Sequence changes in an antibody Fv designed against HypA

The target is the archaeal hydrogenase maturation nickel metallochaperone HypA.

Target sequence: MVKVENFLCPRCGAFFNGFTALSRRDNKTNICSPCGTDEAMFDLNIHLFEDGKEKEILIEKEVKWLKHE

Starting Fv, numbered sequentially along each chain: VH: QVQLQESGPGLVKPSETLSLTCTVSGYSLSRGDYLGWIRQPPGKGLEWIGSINVNEVAFYNPSLKTRVTISVDTSKNQFSLKLSSVTAADTAVYYCARRSRGGYYDSGGYYELIVIWGQGTMVTVSS VL: QSALTQPPSASGSPGQSVTISCTGTSSKVGFLGFVSWYQQHPGKAPKLMIYEVSKRPSGVPDRFSGSKSGNTASLTVSGLQAEDEADYYCSSGAGSLDGVFGGGTKLTVL

The two are predicted to dock like this:
């Protein structure tokens, strides 16, 4: 595993030094490790506190940072 | 330096909507920020109301969810709280708070979490 | 929906150590890896003392420490000083959300 320096995280927009994580949203995009933690916490909160159509709306908002360009 | 300031009416009548705004200064809101509202009735503990990020991912306390809306306006560097159908039980000090990651991570791959609270604003629900 | 239980009070003499507990009601919702601790003096906003179970923000003395075992998180304050007298709250949902708060513990320095 190779550490990155001054990595611009596409999920949060902050610069990061360290080991990246793969986004759980697409299993392709590298994100900073704190954003990896935030994605795990989003998934947990969705499981614990939301259901139905509200869950789908929240998921759509959570993946907005993934642009198709 | 980053500051948060709550603003809005200090007195709200029963059955009406409590509306507060939190203005963030010294810092522009970004995708890494999580913005929250917390309240504290006089002499009682802290109660989380809800939180939101700039992509409008919001989570609410289940006990309040049917009455609460939190929104964010990044162009004004503000986020807001609306709590409908208030009763005397909603009398409390209302705080806004911001959670963010400070600065660069060093070569060790760790980060510092920064949480900044506003000073709070007292809202009384009374006829 | 997780409920977090704290003792309503704790006390110790200057120089002693005190531990405040925070227990989740179920392993499913209690502590899934993240706990924060907040200090609140009368009339003031809370201050973050511990995040992610055991990490300290800059400016928090190292006599404040945190740990977790099973469904119980603990805040330990060693070398008690008068200014440590305050209310202390645990919160679960660290990371992207500071969600549920415990009921609070009033720490008295004797």
């Amino acid at each position: 595993m190779v550490k990155v320096e001054n990595f611009l995280c596409p999920r949060c927009g902050a610069f990061f030094n360290g080991f990246t994580a793969l986004s759980r949203r697409d299993n392709k995009t590298n994100i900073c490790s704190p954003c990896g933690t935030d994605e795990a916490m989003f998934d947990l909160n969705i499981h614990l506190f939301e259901d139905g159509k509200e869950k789908e709306i929240l998921i759509e908002k959570e993946v907005k940072w993934l642009k198709h360009e | 330096q980053v500051q948060l300031q709550e603003s809005g009416p200090g007195l709200v009548k029963p059955s009406e909507t409590l509306s507060l705004t939190c203005t963030v200064s010294g810092y522009s809101l970004s995708r890494g920020d999580y913005l929250g509202w917390i309240r504290q009735p006089p002499g009682k503990g802290l109660e989380w109301i809800g939180s939101i990020n700039v992509n409008e991912v919001a989570f609410y306390n289940p006990s309040l969810k049917t009455r609460v809306t939190i929104s964010v306006d990044t162009s004004k560097n503000q986020f807001s709280l609306k709590l409908s159908s208030v009763t005397a039980a909603d009398t409390a000090v209302y705080y806004c708070a911001r959670r963010s990651r400070g600065g660069y991570y060093d070569s060790g791959g760790y980060y510092e979490l920064i949480v900044i609270w506003g000073q709070g604003t007292m809202v009384t629900v009374s006829s | 929906q997780s409920a977090l239980t704290q003792p309503p009070s704790a006390s110790g003499s200057p120089g002693q150590s005190v531990t405040i507990s925070c227990t989740g009601t179920s392993s499913k919702v209690g502590f899934l890896g993240f706990v924060s601790w907040y200090q609140q003096h009368p009339g003031k906003a809370p201050k973050l003392m511990i995040y992610e179970v055991s990490k300290r923000p800059s400016g928090v003395p190292d006599r404040f420490s945190g740990s977790k075992s099973g469904n119980t998180a603990s805040l330990t304050v060693s070398g008690l000083q008068a200014e440590d007298e305050a209310d202390y709250y645990c919160s679960s949902g660290a990371g992207s959300l500071d969600g549920v708060f415990g009921g609070g513990t009033k720490l008295t320095v004797l």

All structures and effects on binding are computed rather than measured, and reflect how a structure prediction model judges the interface.

The first candidate, VH F59S, is predicted to weaken binding greatly. In the parent, here the starting design, Phe59 of CDR-H2 lies against target Phe42, Asn45, Ile46, Glu50 and Leu58. With serine, no reliable complex emerges, probably because a small polar side chain cannot cover this largely hydrophobic patch.

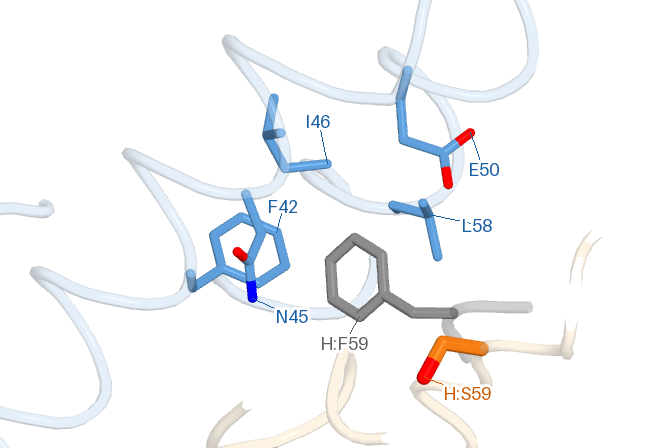
VH F59S beside target Phe42, Ile46 and Leu58, with the old side chain gray, the new one orange and target residues blue. Here and below, any dashes link polar atoms that lie close in one sampled model; a bond that most other predictions lack is treated as absent in the text.

Combining VH F59Y with VL L32G and S96N is also predicted to weaken binding sharply. The Fv cannot be placed with confidence. In the parent, VL Leu32 has no consistent contact and VL Ser96 only grazes target Asp38, so the hydroxyl added at VH position 59 is a plausible cause, although it is not isolated.

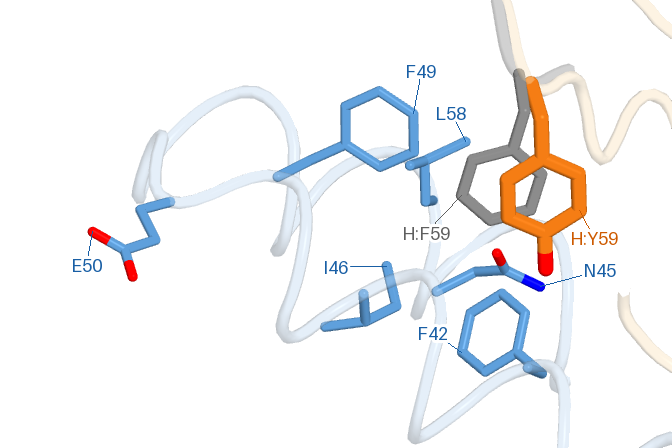
VH F59Y among target Phe42, Asn45, Ile46 and Leu58.

VH Y34N, in CDR-H1, leaves predicted binding about the same and is not kept. Tyrosine rests against target Asp38, which the shorter asparagine hardly reaches. The Fv shifts, VH Arg31 loses its hydrogen bonds to the backbone of target Pro10 and Arg11, and VH Glu56 stops packing against target Lys61, suggesting that these contacts are dispensable.

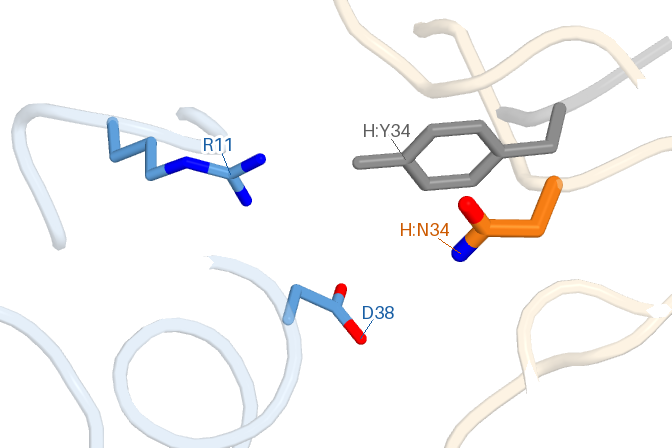
VH Y34N near target Arg11 and Asp38.

Together, VH V57I, F59Y and R101N are predicted to weaken binding. VH Ile57 adds target Leu58 to its neighbors, but VH Tyr59 retains only target Phe42 and Asn45. In CDR-H3, Asn101 stays against target Pro34 but lacks the charge for arginine's salt bridge to target Asp38. Either loss could outweigh the added packing.

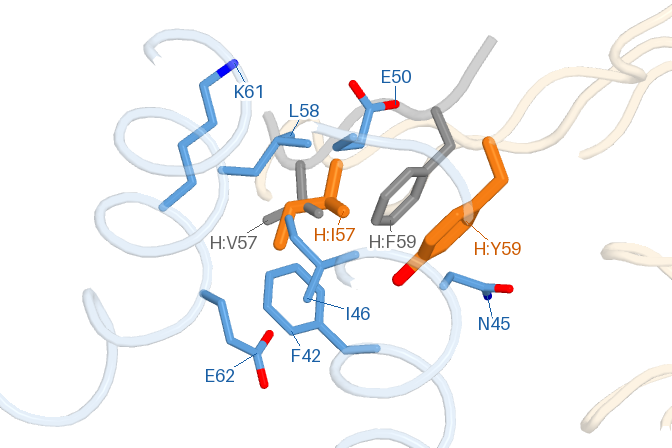
VH V57I and F59Y with target Phe42, Asn45, Leu58, Lys61 and Glu62.

VL F31T, in CDR-L1, is predicted to strengthen binding, and this candidate becomes the parent. Neither side chain contacts the target steadily, so the effect appears indirect. VL Lys28 now meets target His47 and VL Ala94 meets target Asn45, while VH Arg31 loses its hydrogen bond to target Pro10. Removing the bulky ring may let VL settle against the target helix.

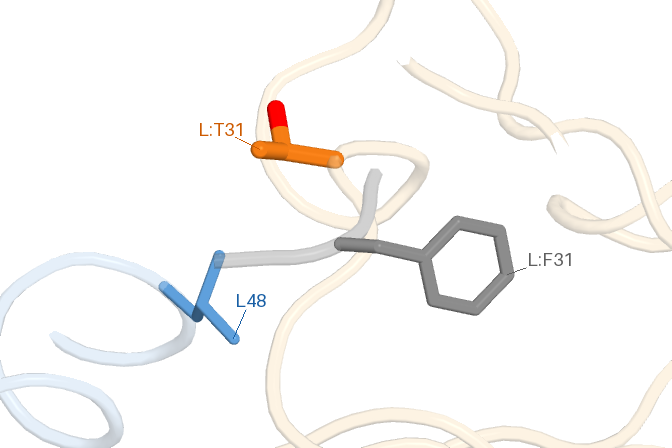
VL F31T near target Leu48, with the previous binder superimposed on the new pose.

With VH R31G and F59L plus VL A94V, binding is predicted to weaken markedly. No dependable arrangement is found. In the parent, VH Arg31 engages target Arg11 and Cys12, VH Phe59 covers its hydrophobic patch, and VL Ala94 sits against target Met41 and Asn45. Leucine may replace the flat ring poorly, or valine may crowd the helix, but the changes cannot be separated.

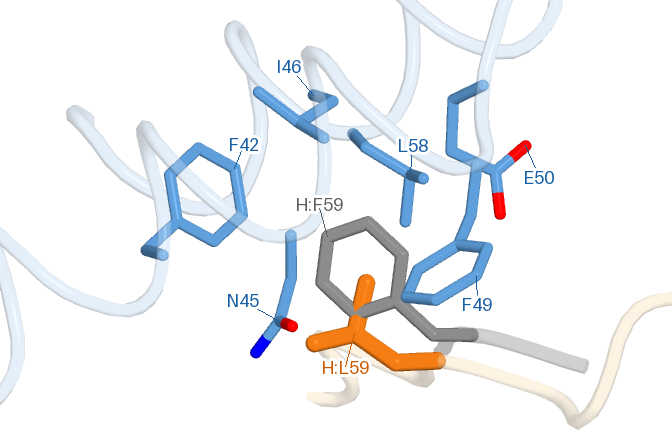
VH F59L beside target Phe42, Ile46, Phe49 and Leu58.

The CDR-L3 pair VL A94G and D98N is predicted to strengthen binding and is carried forward. Gly94 trades alanine's packing for a hydrogen bond from its own backbone to target Asn45, perhaps because losing the methyl allows a closer approach. VL Asn98, like aspartate, only brushes target Asn45 and Phe49, though removing the charge could also matter. VH Lys65 gains a hydrogen bond to the target Phe49 backbone, while VH Arg31 loses its bond to target Arg11.

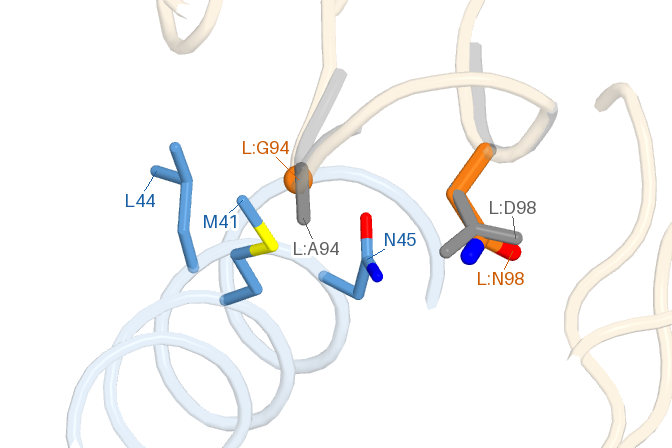
VL A94G and D98N with target Met41, Leu44 and Asn45.

VH A58V with R99W is predicted to weaken binding substantially. VH position 58 remains marginal to target Leu58, but in CDR-H3 the salt bridge from Arg99 to target Asp38 gives way to a tryptophan with no lasting contact. The Fv moves, and VL packing against target Met41 and Leu44 is reduced. The missing charge pair is the likelier cause.

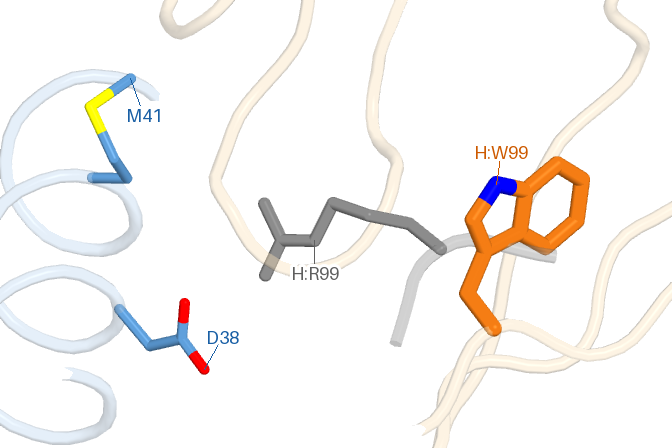
VH R99W near target Asp38 and Met41.

For VL T31A, G93K and G94R, the prediction is much weaker binding. VL Arg94 keeps the backbone hydrogen bond to target Asn45 and adds packing against target Met41 and Leu44, but VL Ala31 and Lys93 lose the parent's faint contacts around target Leu48. As the Fv repositions, some CDR-H1 contacts return, while VH Trp48 leaves target Phe49, and VH Lys65 and VL Lys28 lose hydrogen bonds to the target backbone. Long side chains may not fit where the glycines sit without displacing the Fv.

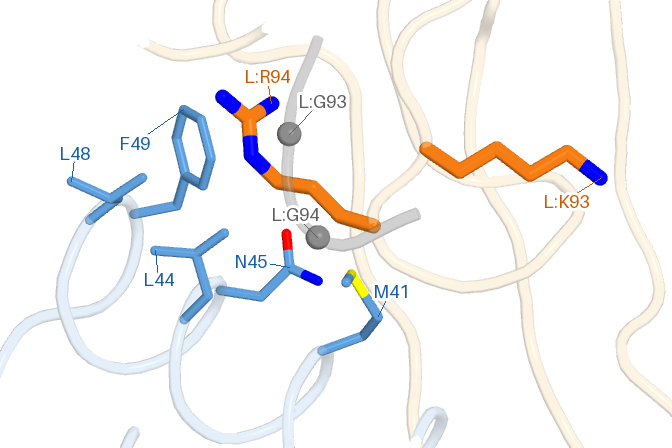
VL G94R and G93K with target Met41, Leu44, Asn45, Leu48 and Phe49.

A candidate carrying VH G32R and Y34F with VL G99V is predicted to weaken binding considerably. VH Arg32 reaches target Cys12 and VH Phe34 lies against target Asp38, while VL Val99 loses a light contact with target Phe49. The accompanying shift breaks the VH Arg99 salt bridge and the interactions of VH Trp48 and Lys65 with target Phe49, which apparently matter more than the gains.

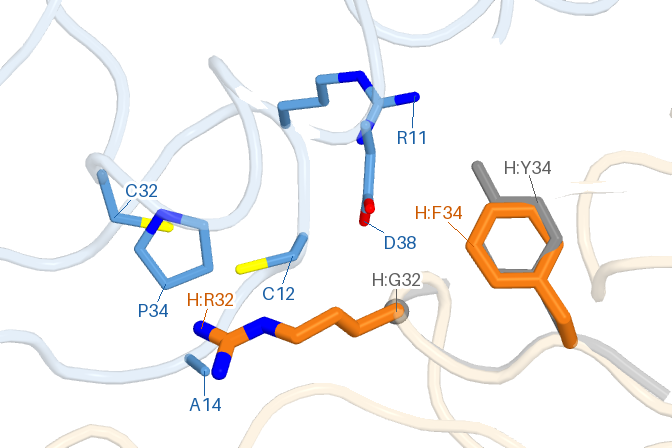
VH G32R and Y34F near target Arg11, Cys12, Pro34 and Asp38.

VH R31V, A58F and Y105F are together predicted to weaken binding severely. The complex cannot be modelled with confidence. The parent's contacts offer little explanation: VH Arg31 leans on target Cys12, VH Ala58 skims target Leu58, and VH Tyr105 has no regular partner.

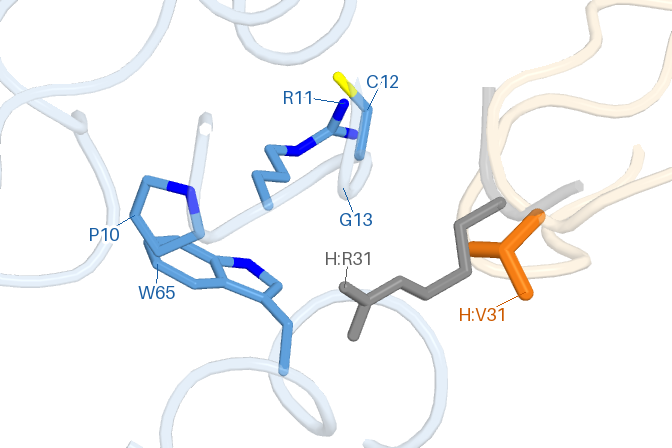
VH R31V beside target Pro10, Arg11 and Cys12.

Pairing VH N55K with R99G brings a large predicted weakening of binding. In CDR-H2, Lys55 exchanges glancing contacts with target Lys61 and Lys64 for similar ones with target Arg11 and Trp65. VH Gly99 cannot form the salt bridge to target Asp38, and a new hydrogen bond to that residue from VH Tyr34 seems a poor substitute. Added positive charge near basic target residues may also contribute.

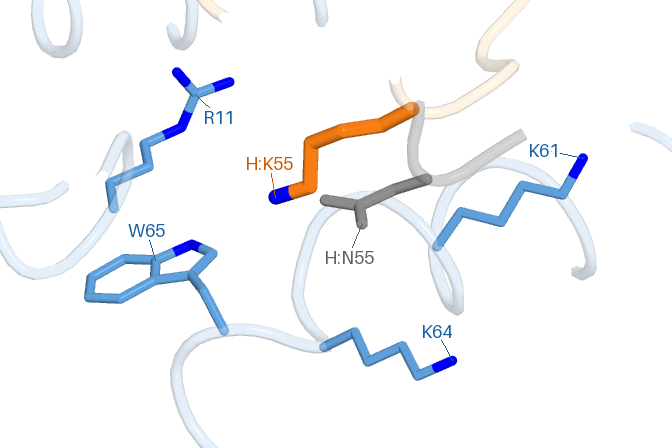
VH N55K among target Arg11, Lys61, Lys64 and Trp65.

VH E56W and R101I with VL G94W are predicted to weaken binding. VH Trp56 loses the backbone hydrogen bond to target Lys61, and VL Trp94 loses that to target Asn45. VH Ile101 nestles against target Ala14 and Pro34 but cannot pair with target Asp38, and the Fv shifts. Each change removes a polar interaction, so all may contribute.

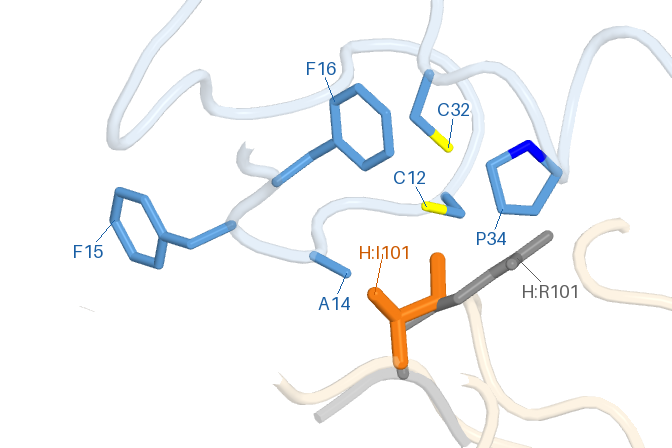
VH R101I near target Ala14 and Pro34, with the previous binder superimposed on the new pose.

VH Y110Q with VL N98A and V100I is predicted to strengthen binding, giving a new parent. VL Ile100 packs against target Phe49, which valine scarcely reaches, whereas VH Gln110 and VL Ala98 remain as peripheral as their predecessors. VL Phe34 gains contact with target Ala40, and VH Arg31 regains its hydrogen bond to target Arg11. Isoleucine's extra carbon plausibly fills space beside the aromatic ring, but it is not tested alone.

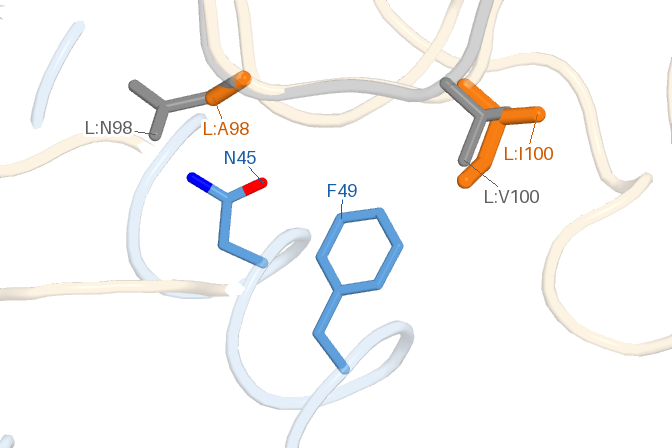
VL N98A and V100I with target Asn45 and Phe49.

VH R31N and R99Q with VL G94V are predicted to weaken binding greatly, so the parent stands. VH Asn31 still touches target Cys12 but loses the hydrogen bonds to the adjacent backbone, and neutral VH Gln99 loses the salt bridge to target Asp38. VL Val94 contacts target Met41 instead of bonding to target Asn45, while VL Phe34 and Glu52 lose packing along that helix. Lost charge and added bulk may both be responsible.

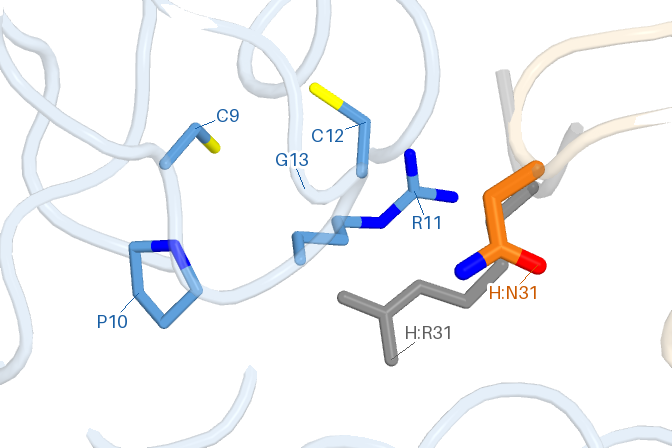
VH R31N beside target Pro10, Arg11 and Cys12.

The best design overall carries VH Y110Q and VL F31T, A94G, D98A and V100I, and is predicted to bind far more strongly than the starting Fv.

Final sequence: VH: QVQLQESGPGLVKPSETLSLTCTVSGYSLSRGDYLGWIRQPPGKGLEWIGSINVNEVAFYNPSLKTRVTISVDTSKNQFSLKLSSVTAADTAVYYCARRSRGGYYDSGGQYELIVIWGQGTMVTVSS VL: QSALTQPPSASGSPGQSVTISCTGTSSKVGTLGFVSWYQQHPGKAPKLMIYEVSKRPSGVPDRFSGSKSGNTASLTVSGLQAEDEADYYCSSGGGSLAGIFGGGTKLTVL

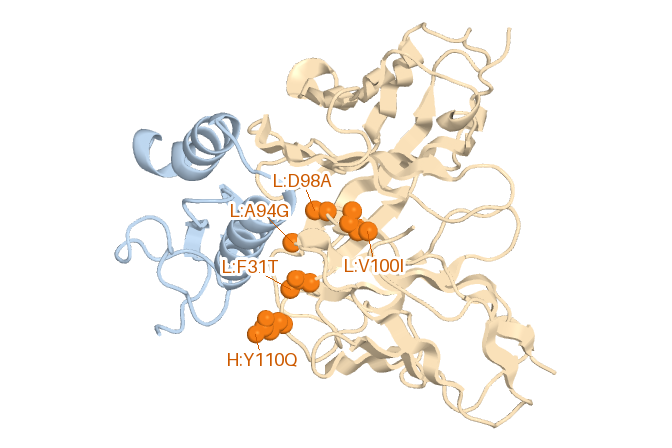
The whole final complex, with the target pale blue, the binder pale orange and side chains that differ from the start as orange spheres.

For this target, the predictions favor phenylalanine at VH 59, with a branched hydrophobic residue such as VH Val57 nearby, covering the patch around target Phe42. They also favor arginines at VH 99 and 101 opposite target Asp38, although those are changed only in combinations. Target Phe49 appears to suit close hydrophobic packing, supplied by VH Trp48 and Pro62 and VL Val29 and Ile100, while VH Lys65 pairs with target Glu50 and Glu54.

Along the helix bearing target Asn45 and Leu48, the predictions favor small residues: threonine at VL 31 and glycine at VL 93 and 94. They disfavor designs that add bulk at those glycines, shrink or hydroxylate VH Phe59, or remove positive charge facing target Asp38. Extra contacts with the target loop around Cys12 do not appear to compensate for disturbing these anchors.